Researcher: The target is a Pseudomonas protein with an antitoxin Xre/MbcA/ParS-like toxin-binding domain: MQIGEREAVILERGKLRLMASGDWLTRDDLYALMTHIADGPTLDIDGMLRDGMLFSIEWEGVHYFPRYAVSATDHSYVESLQMIIRILEPQKSAWGMAFWLGSTDSLLGGRQPKDVLAVDPEAVMEAAKSEICGLMHG

The starting design is a 65-residue minibinder: MSERERLLRSAKKSVLNFKHMYKGGGTEETPEESSEYVLENLKKAGLSDEDVEEVRRFVRRLAAQ

In silico complex, binder last:
């Protein structure tokens, strides 16, 4: 196996495991989940993407959206996600953001950023800034 | 951006992705193991020893976090 092929295999395997996590919804699944918010405004997924409130990853020609954009408690939009996307996207691809959000982070006490978004927005913002700061000082 | 700069940035992003995949359970390869493949690809692309060492320093900084 060539060296470039080894990197590609590792990356493909990592993407596959991420897709199997249960965190990644089709557009239709996300729309169905969000339209069950009682008496809330109708959310426009394309508008959310334009406004930086959401991102998608592309897997086998299909776009998927993060379930953690929606609160598990009251099914509202998790507003801190927009701030995280703003911090990360200048330096990270969509897959890069997805990998970080699903990793364990020492600044979060070993929690995953995706699990902290709703419960401690300031902590996850500081972790995201630290992640980007390390890149820029590189 | 020069081709050299693009390759260095791409290498650092790959190193980070592999670290996050490892910390998220997406790969068995340690960051050290996967980073060696990235460094070897830089050498094959004709980057200098100094450029490869720049990325190796980045790998070490990540390991210290």
């Amino acid at each position: 196996m060539q060296i470039g092929e080894r990197e590609a295999v590792i990356l493909e395997r990592g993407k596959l495991r991420l897709m199997a996590s249960g965190d990644w919804l089709t557009r239709d699944d996300l729309y169905a989940l969000m339209t069950h918010i009682a008496d809330g405004p109708t959310l426009d997924i394309d508008g959310m993407l334009r406004d930086g409130m959401l991102f998608s990853i592309e897997w086998e020609g299909v776009h998927y959206f993060p379930r953690y954009a929606v609160s598990a408690t009251d099914h509202s939009y998790v507003e801190s996600l927009q701030m995280i996307i703003r911090i990360l996207e200048p330096q990270k691809s969509a897959w890069g953001m997805a990998f970080w959000l699903g990793s364990t982070d020492s600044l979060l006490g070993g929690r995953q950023p995706k699990d902290v978004l709703a419960v401690d927005p300031e902590a996850v913002m500081e972790a995201a800034k630290s992640e980007i700061c390390g890149l820029m000082h590189g | 951006m020069s081709e050299r700069e693009r390759l260095l940035r791409s290498a650092k992003k790959s190193v980070l992705n592999f670290k996050h995949m490892y910390k998220g359970g997406g790969t068995e390869e340690t960051p050290e193991e996967s980073s060696e493949y990235v460094l070897e690809n830089l050498k094959k692309a004709g980057l200098s020893d100094e450029d490869v060492e720049e990325v190796r320093r980045f790998v070490r900084r990540l390991a210290a976090q």

How does it sit?

Modeller: Every structure and outcome here is predicted rather than measured. The binder's first helix lays L16, N17, F18, H20 and M21 across a largely hydrophobic surface that includes target I10, L11, F99, W100 and L135. In the following loop, E28 and E29 form salt bridges with target R17 and R13. The second helix meets the target's N-terminal region, and the third reaches its C-terminal tail.

Researcher: Each trial mutates the parent, the best design so far. What do E40R and N41L do together?

Modeller: The pair ranks far worse. In the parent, both second-helix residues touch target I3, and N41 hydrogen-bonds to target E7 and the G4 backbone. Leucine's side chain cannot make those bonds, but the variant has no reliable placement, and neither mutation can be blamed alone.

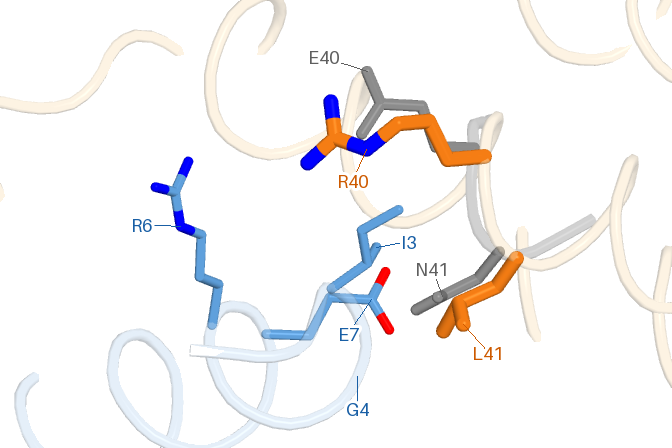
E40R and N41L overlaid on the parent's pose near target I3, G4 and E7, with old side chains gray, new ones orange and target residues blue. Here and below, any dashes link polar atoms that lie close in one sampled model; the description keeps to bonds found in a majority of the models.

Researcher: What about E29Q with K44Y?

Modeller: The calculation strongly disfavors them. Glutamine removes the charge that pairs with target R13, while tyrosine replaces a second-helix lysine that only grazes target I3. The missing charge is a plausible cause, though the pose is uncertain and the two effects cannot be separated.

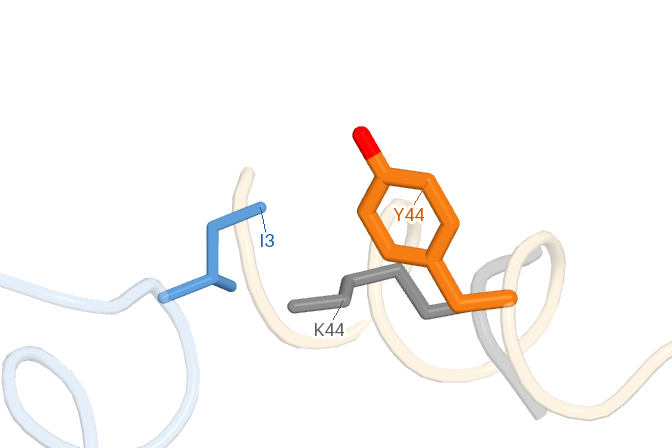
K44Y overlaid on the parent's pose beside target I3.

Researcher: And Y37E, in the second helix?

Modeller: It ranks about level, so the parent stays. Tyrosine hydrogen-bonds to target R6 and rests against R6 and I10. Glutamate instead bonds to the target backbone at E5, R6 and E7, but sits near E7's negative charge. Both loop salt bridges also disappear, so gains and losses may cancel.

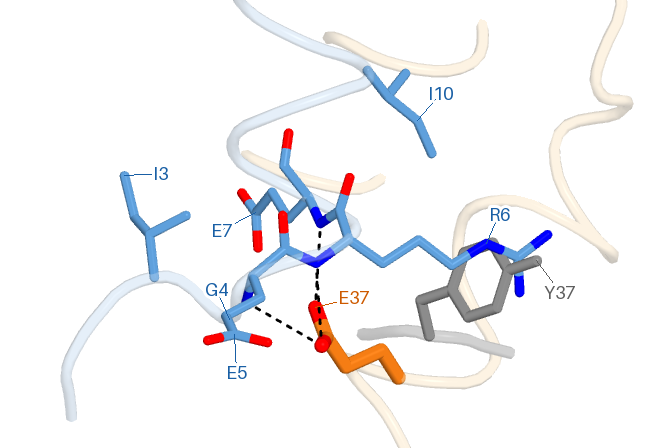
Y37E beside target G4, E5, R6, E7 and I10.

Researcher: How does T27I fare in the loop?

Modeller: It ranks higher and becomes the parent. Threonine only skims target I10, R13 and R17, whereas isoleucine settles against I10. That hydrophobic contact seems to outweigh losing the E28 salt bridge and binder M21's contacts with target I10 and L11.

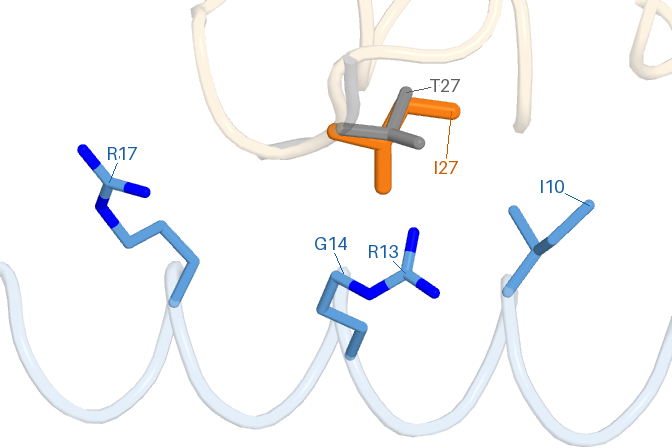
T27I among target I10, R13, G14 and R17.

Researcher: What does F18V do in the first helix?

Modeller: It underperforms in silico and is dropped. The phenylalanine ring spans target E7, I10 and L11, while valine hardly reaches I10. It is hydrophobic too, but probably too short to cover this patch.

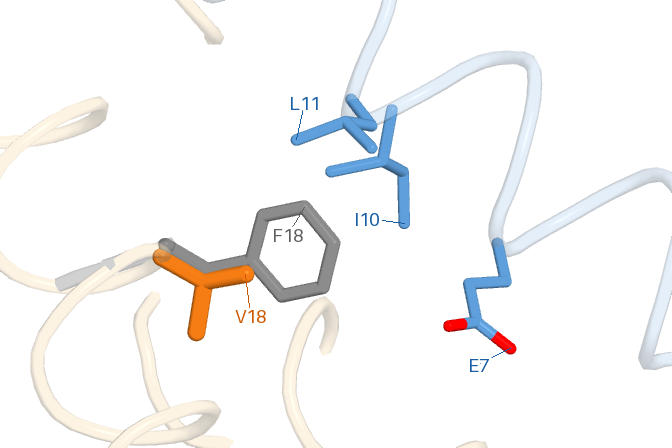
F18V facing target E7, I10 and L11.

Researcher: And H20E, on the same helix?

Modeller: That ranks far lower. Histidine lies against target F99, W100 and S103 and hydrogen-bonds to target E131. Glutamate keeps the packing and gains a salt bridge to target K92, but replaces the E131 bond with a close approach of like charges. That repulsion likely dominates.

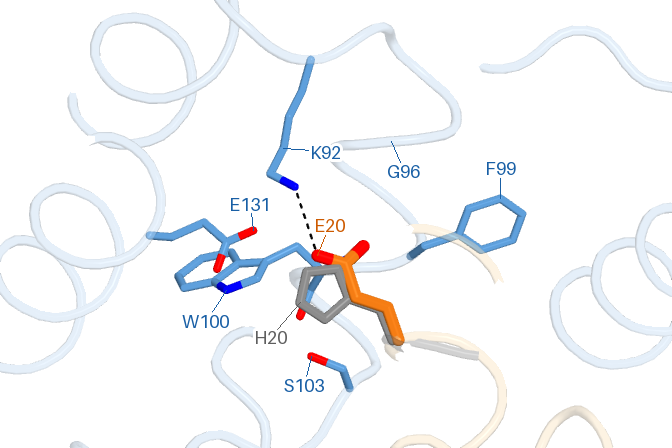
H20E among target K92, F99, W100, S103 and E131.

Researcher: What happens next door, with M21S?

Modeller: It is computed to be highly unfavorable. Methionine leans on target F99 in the parent, and the serine variant cannot be placed with confidence. A small polar side chain presumably leaves that hydrophobic surface uncovered.

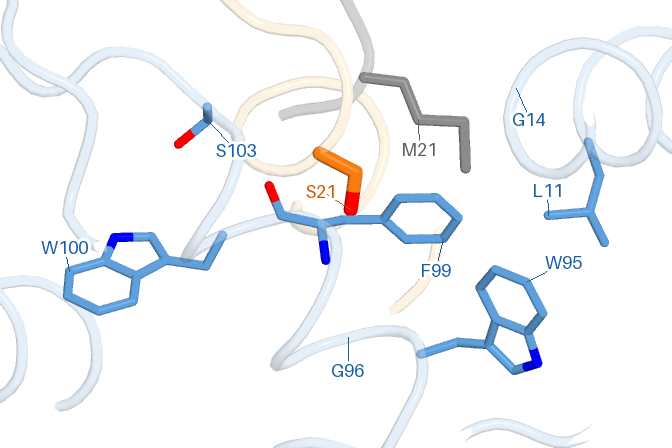
M21S overlaid on the parent's pose near target L11, G14 and F99.

Researcher: How about K13R in the binder's first helix?

Modeller: The ranking is essentially unchanged, and lysine stays. Either side chain merely brushes target Q91, so exchanging one positive charge for another appears to matter little.

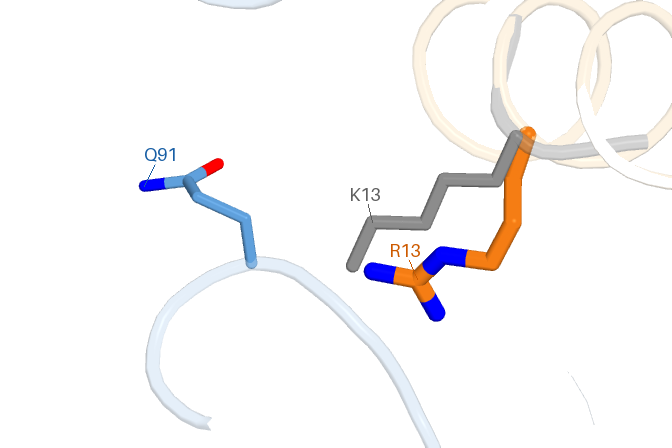
Binder K13R beside target Q91.

Researcher: What about E29R in the loop?

Modeller: It ranks much worse. Glutamate touches target I10 and pairs with target R13. Arginine would bring two positive charges together, a likely penalty, although there is no dependable pose to confirm it.

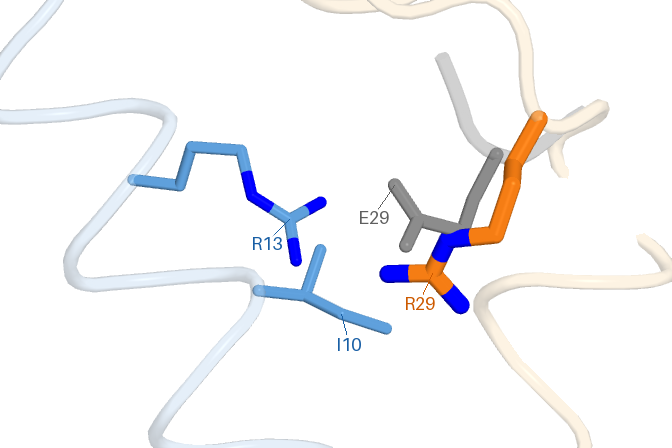
E29R overlaid on the parent's pose near target I10 and R13.

Researcher: And R61T, in the third helix?

Modeller: It is neither favored nor disfavored, and is not kept. Arginine touches target G138 and hydrogen-bonds to its backbone, while threonine makes no lasting contact. Binder K12 picks up a bond to that backbone, which may compensate.

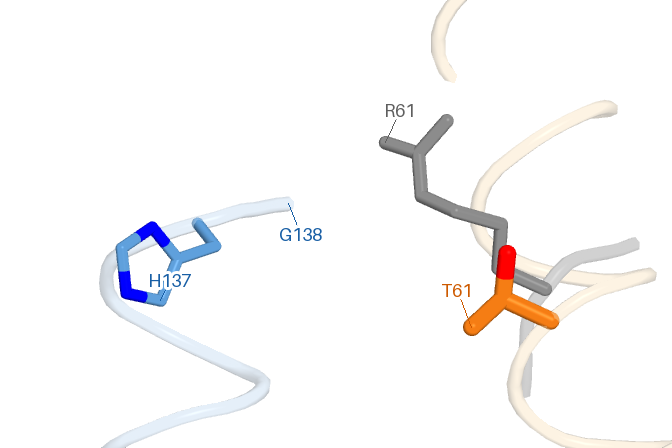
R61T near target H137 and G138.

Researcher: What does N41D do?

Modeller: It ranks about the same, so asparagine remains. Aspartate trades a hydrogen bond to target E7 for one to the target's G4 backbone, while lying against E7's like charge. The new bond may offset those costs.

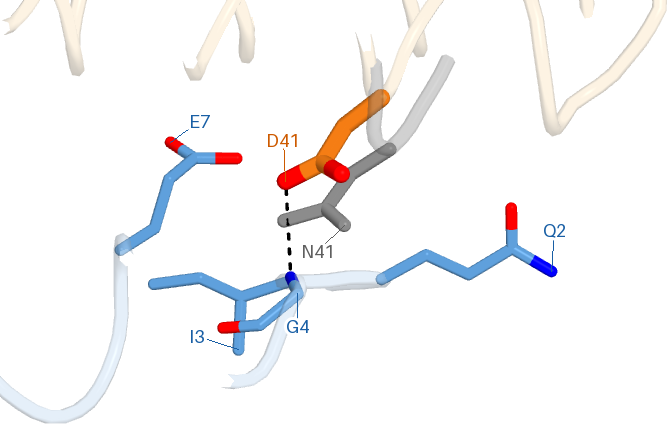
N41D beside target I3, G4 and E7.

Researcher: How does E29W fare?

Modeller: It underperforms by a wide margin in silico, with no trustworthy pose. Tryptophan offers hydrophobic bulk but cannot form the salt bridge to target R13. Together with the arginine and glutamine variants, this suggests that the negative charge is what matters.

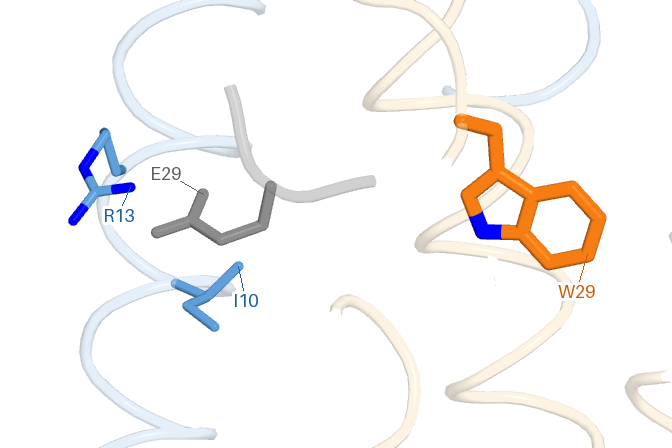
E29W overlaid on the parent's pose near target I10 and R13.

Researcher: And L7H, early in the first helix?

Modeller: The ranking hardly moves, and the parent stands. Leucine touches target M1, while histidine finds no steady partner. That contact at the tip of the target chain looks dispensable.

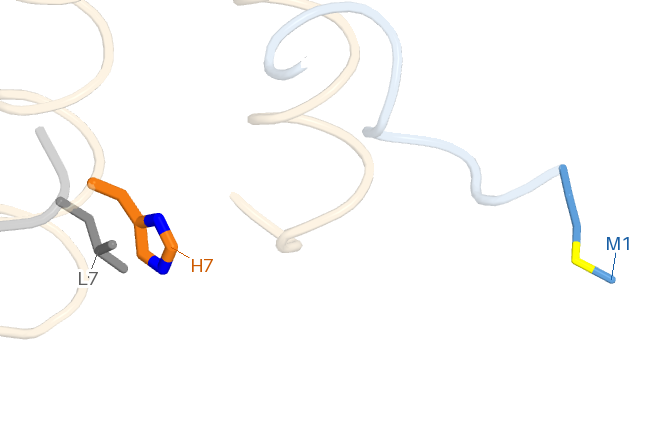
L7H near target M1.

Researcher: What about Y37H?

Modeller: It ranks alongside the parent and is not adopted. Histidine still rests on target R6 but gives up the hydrogen bond to it and the contact with target I10. Those tyrosine interactions appear not to be essential.

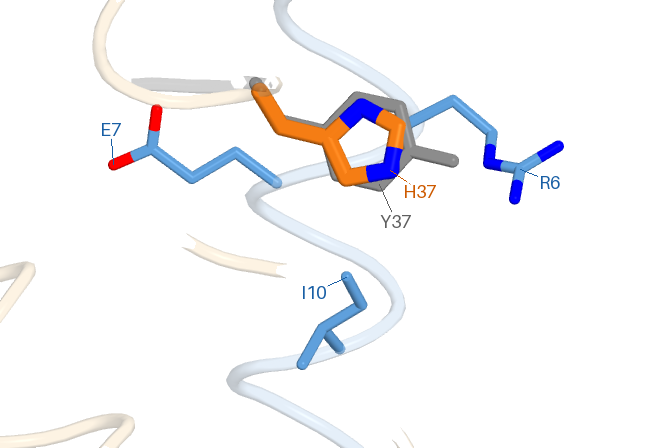
Y37H beside target R6, E7 and I10.

Researcher: And Y37E on the parent carrying T27I?

Modeller: Here it is favored by the calculation and carried forward. Glutamate again hydrogen-bonds to the backbone of target E5, R6 and E7. They begin a helix, where exposed amide groups suit a carboxylate, and this apparently outweighs E7's nearby charge and the loss of binder N41's bond to it. Unlike in the earlier Y37E trial, binder E29 keeps its salt bridge. Perhaps I27 steadies the loop on target I10 once tyrosine is gone.

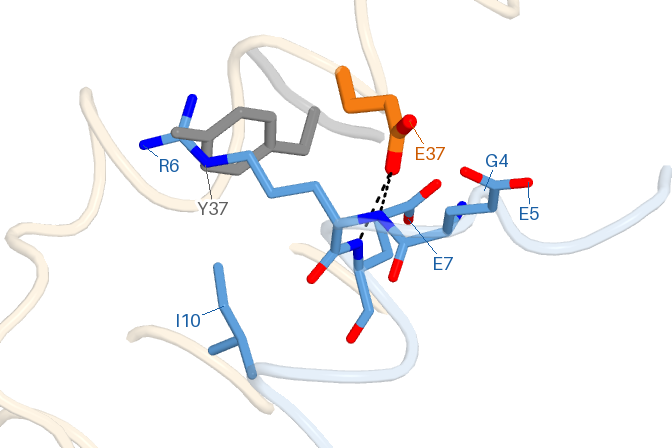
Y37E in the T27I background, beside target G4, E5, R6 and E7.

Researcher: What do R9L and H20N do together in the first helix?

Modeller: They outperform the parent in silico, and both are kept. Arginine scarcely meets target Q91, whereas leucine finds a hydrophobic partner in target L135. Asparagine preserves histidine's packing and its hydrogen bond to target E131, without glutamate's negative charge. Binder K19 also gains a salt bridge to E131, and binder K13 engages Q91 more fully. Neither mutation is tried alone, so the credit cannot be assigned.

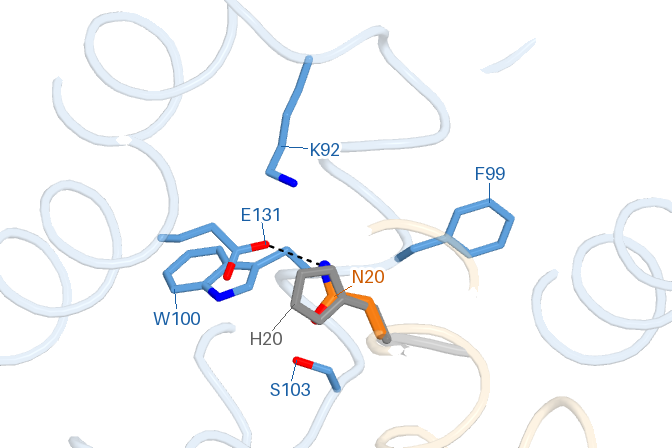
H20N among target F99, W100, S103 and E131.

Researcher: How does K13R fare on this parent?

Modeller: It ranks about even, so lysine is retained. Both side chains hydrogen-bond to target Q91 and its backbone and touch target L135. Arginine seems to do much the same job.

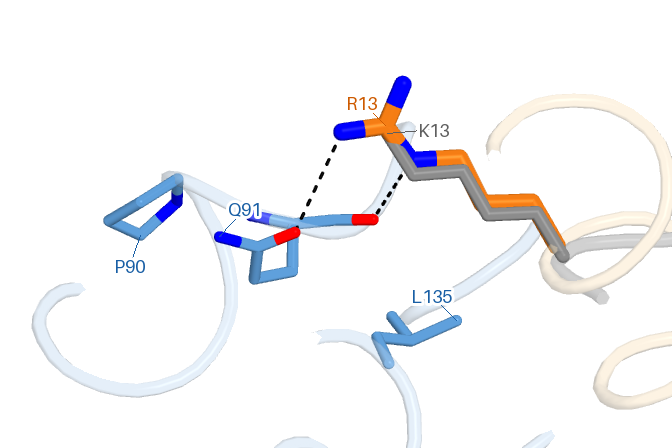
Binder K13R near target P90, Q91 and L135.

Researcher: Which design is best overall?

Modeller: The one carrying R9L, H20N, T27I and Y37E. It ranks far higher than the start, and its interface is confidently predicted: MSERERLLLSAKKSVLNFKNMYKGGGIEETPEESSEEVLENLKKAGLSDEDVEEVRRFVRRLAAQ

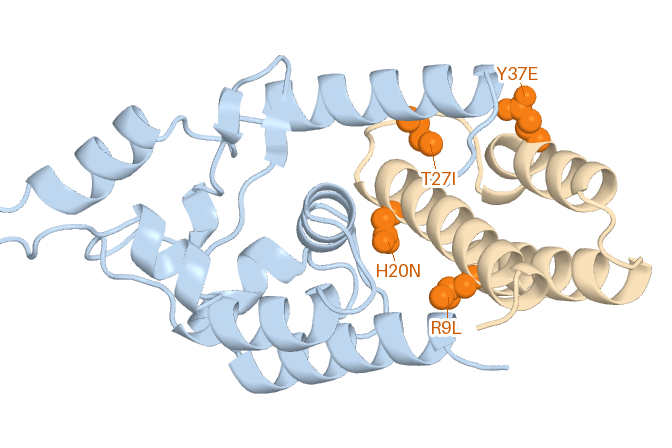
The final complex, with the target pale blue, the binder pale orange and the side chains changed by R9L, H20N, T27I and Y37E as orange spheres.

Researcher: What does this target want from a binder?

Modeller: The predictions favor substantial hydrophobic side chains at binder positions 18, 21 and 27, covering the target surface around I10, L11 and F99. They favor glutamate at 29, facing target R13, and, with I27 present, glutamate at 37 against the start of the target's helix. Position 20 suits a neutral hydrogen-bonding partner for target E131, and asparagine there is favored together with leucine at 9, beside target L135.

They disfavor shrinking binder F18 or M21, removing the charge of E29, or placing glutamate at 20, as well as combining E40R with N41L. Binder positions 7, 13 and 61 tolerate the mutations tried, as 41 does aspartate, but with no predicted gain.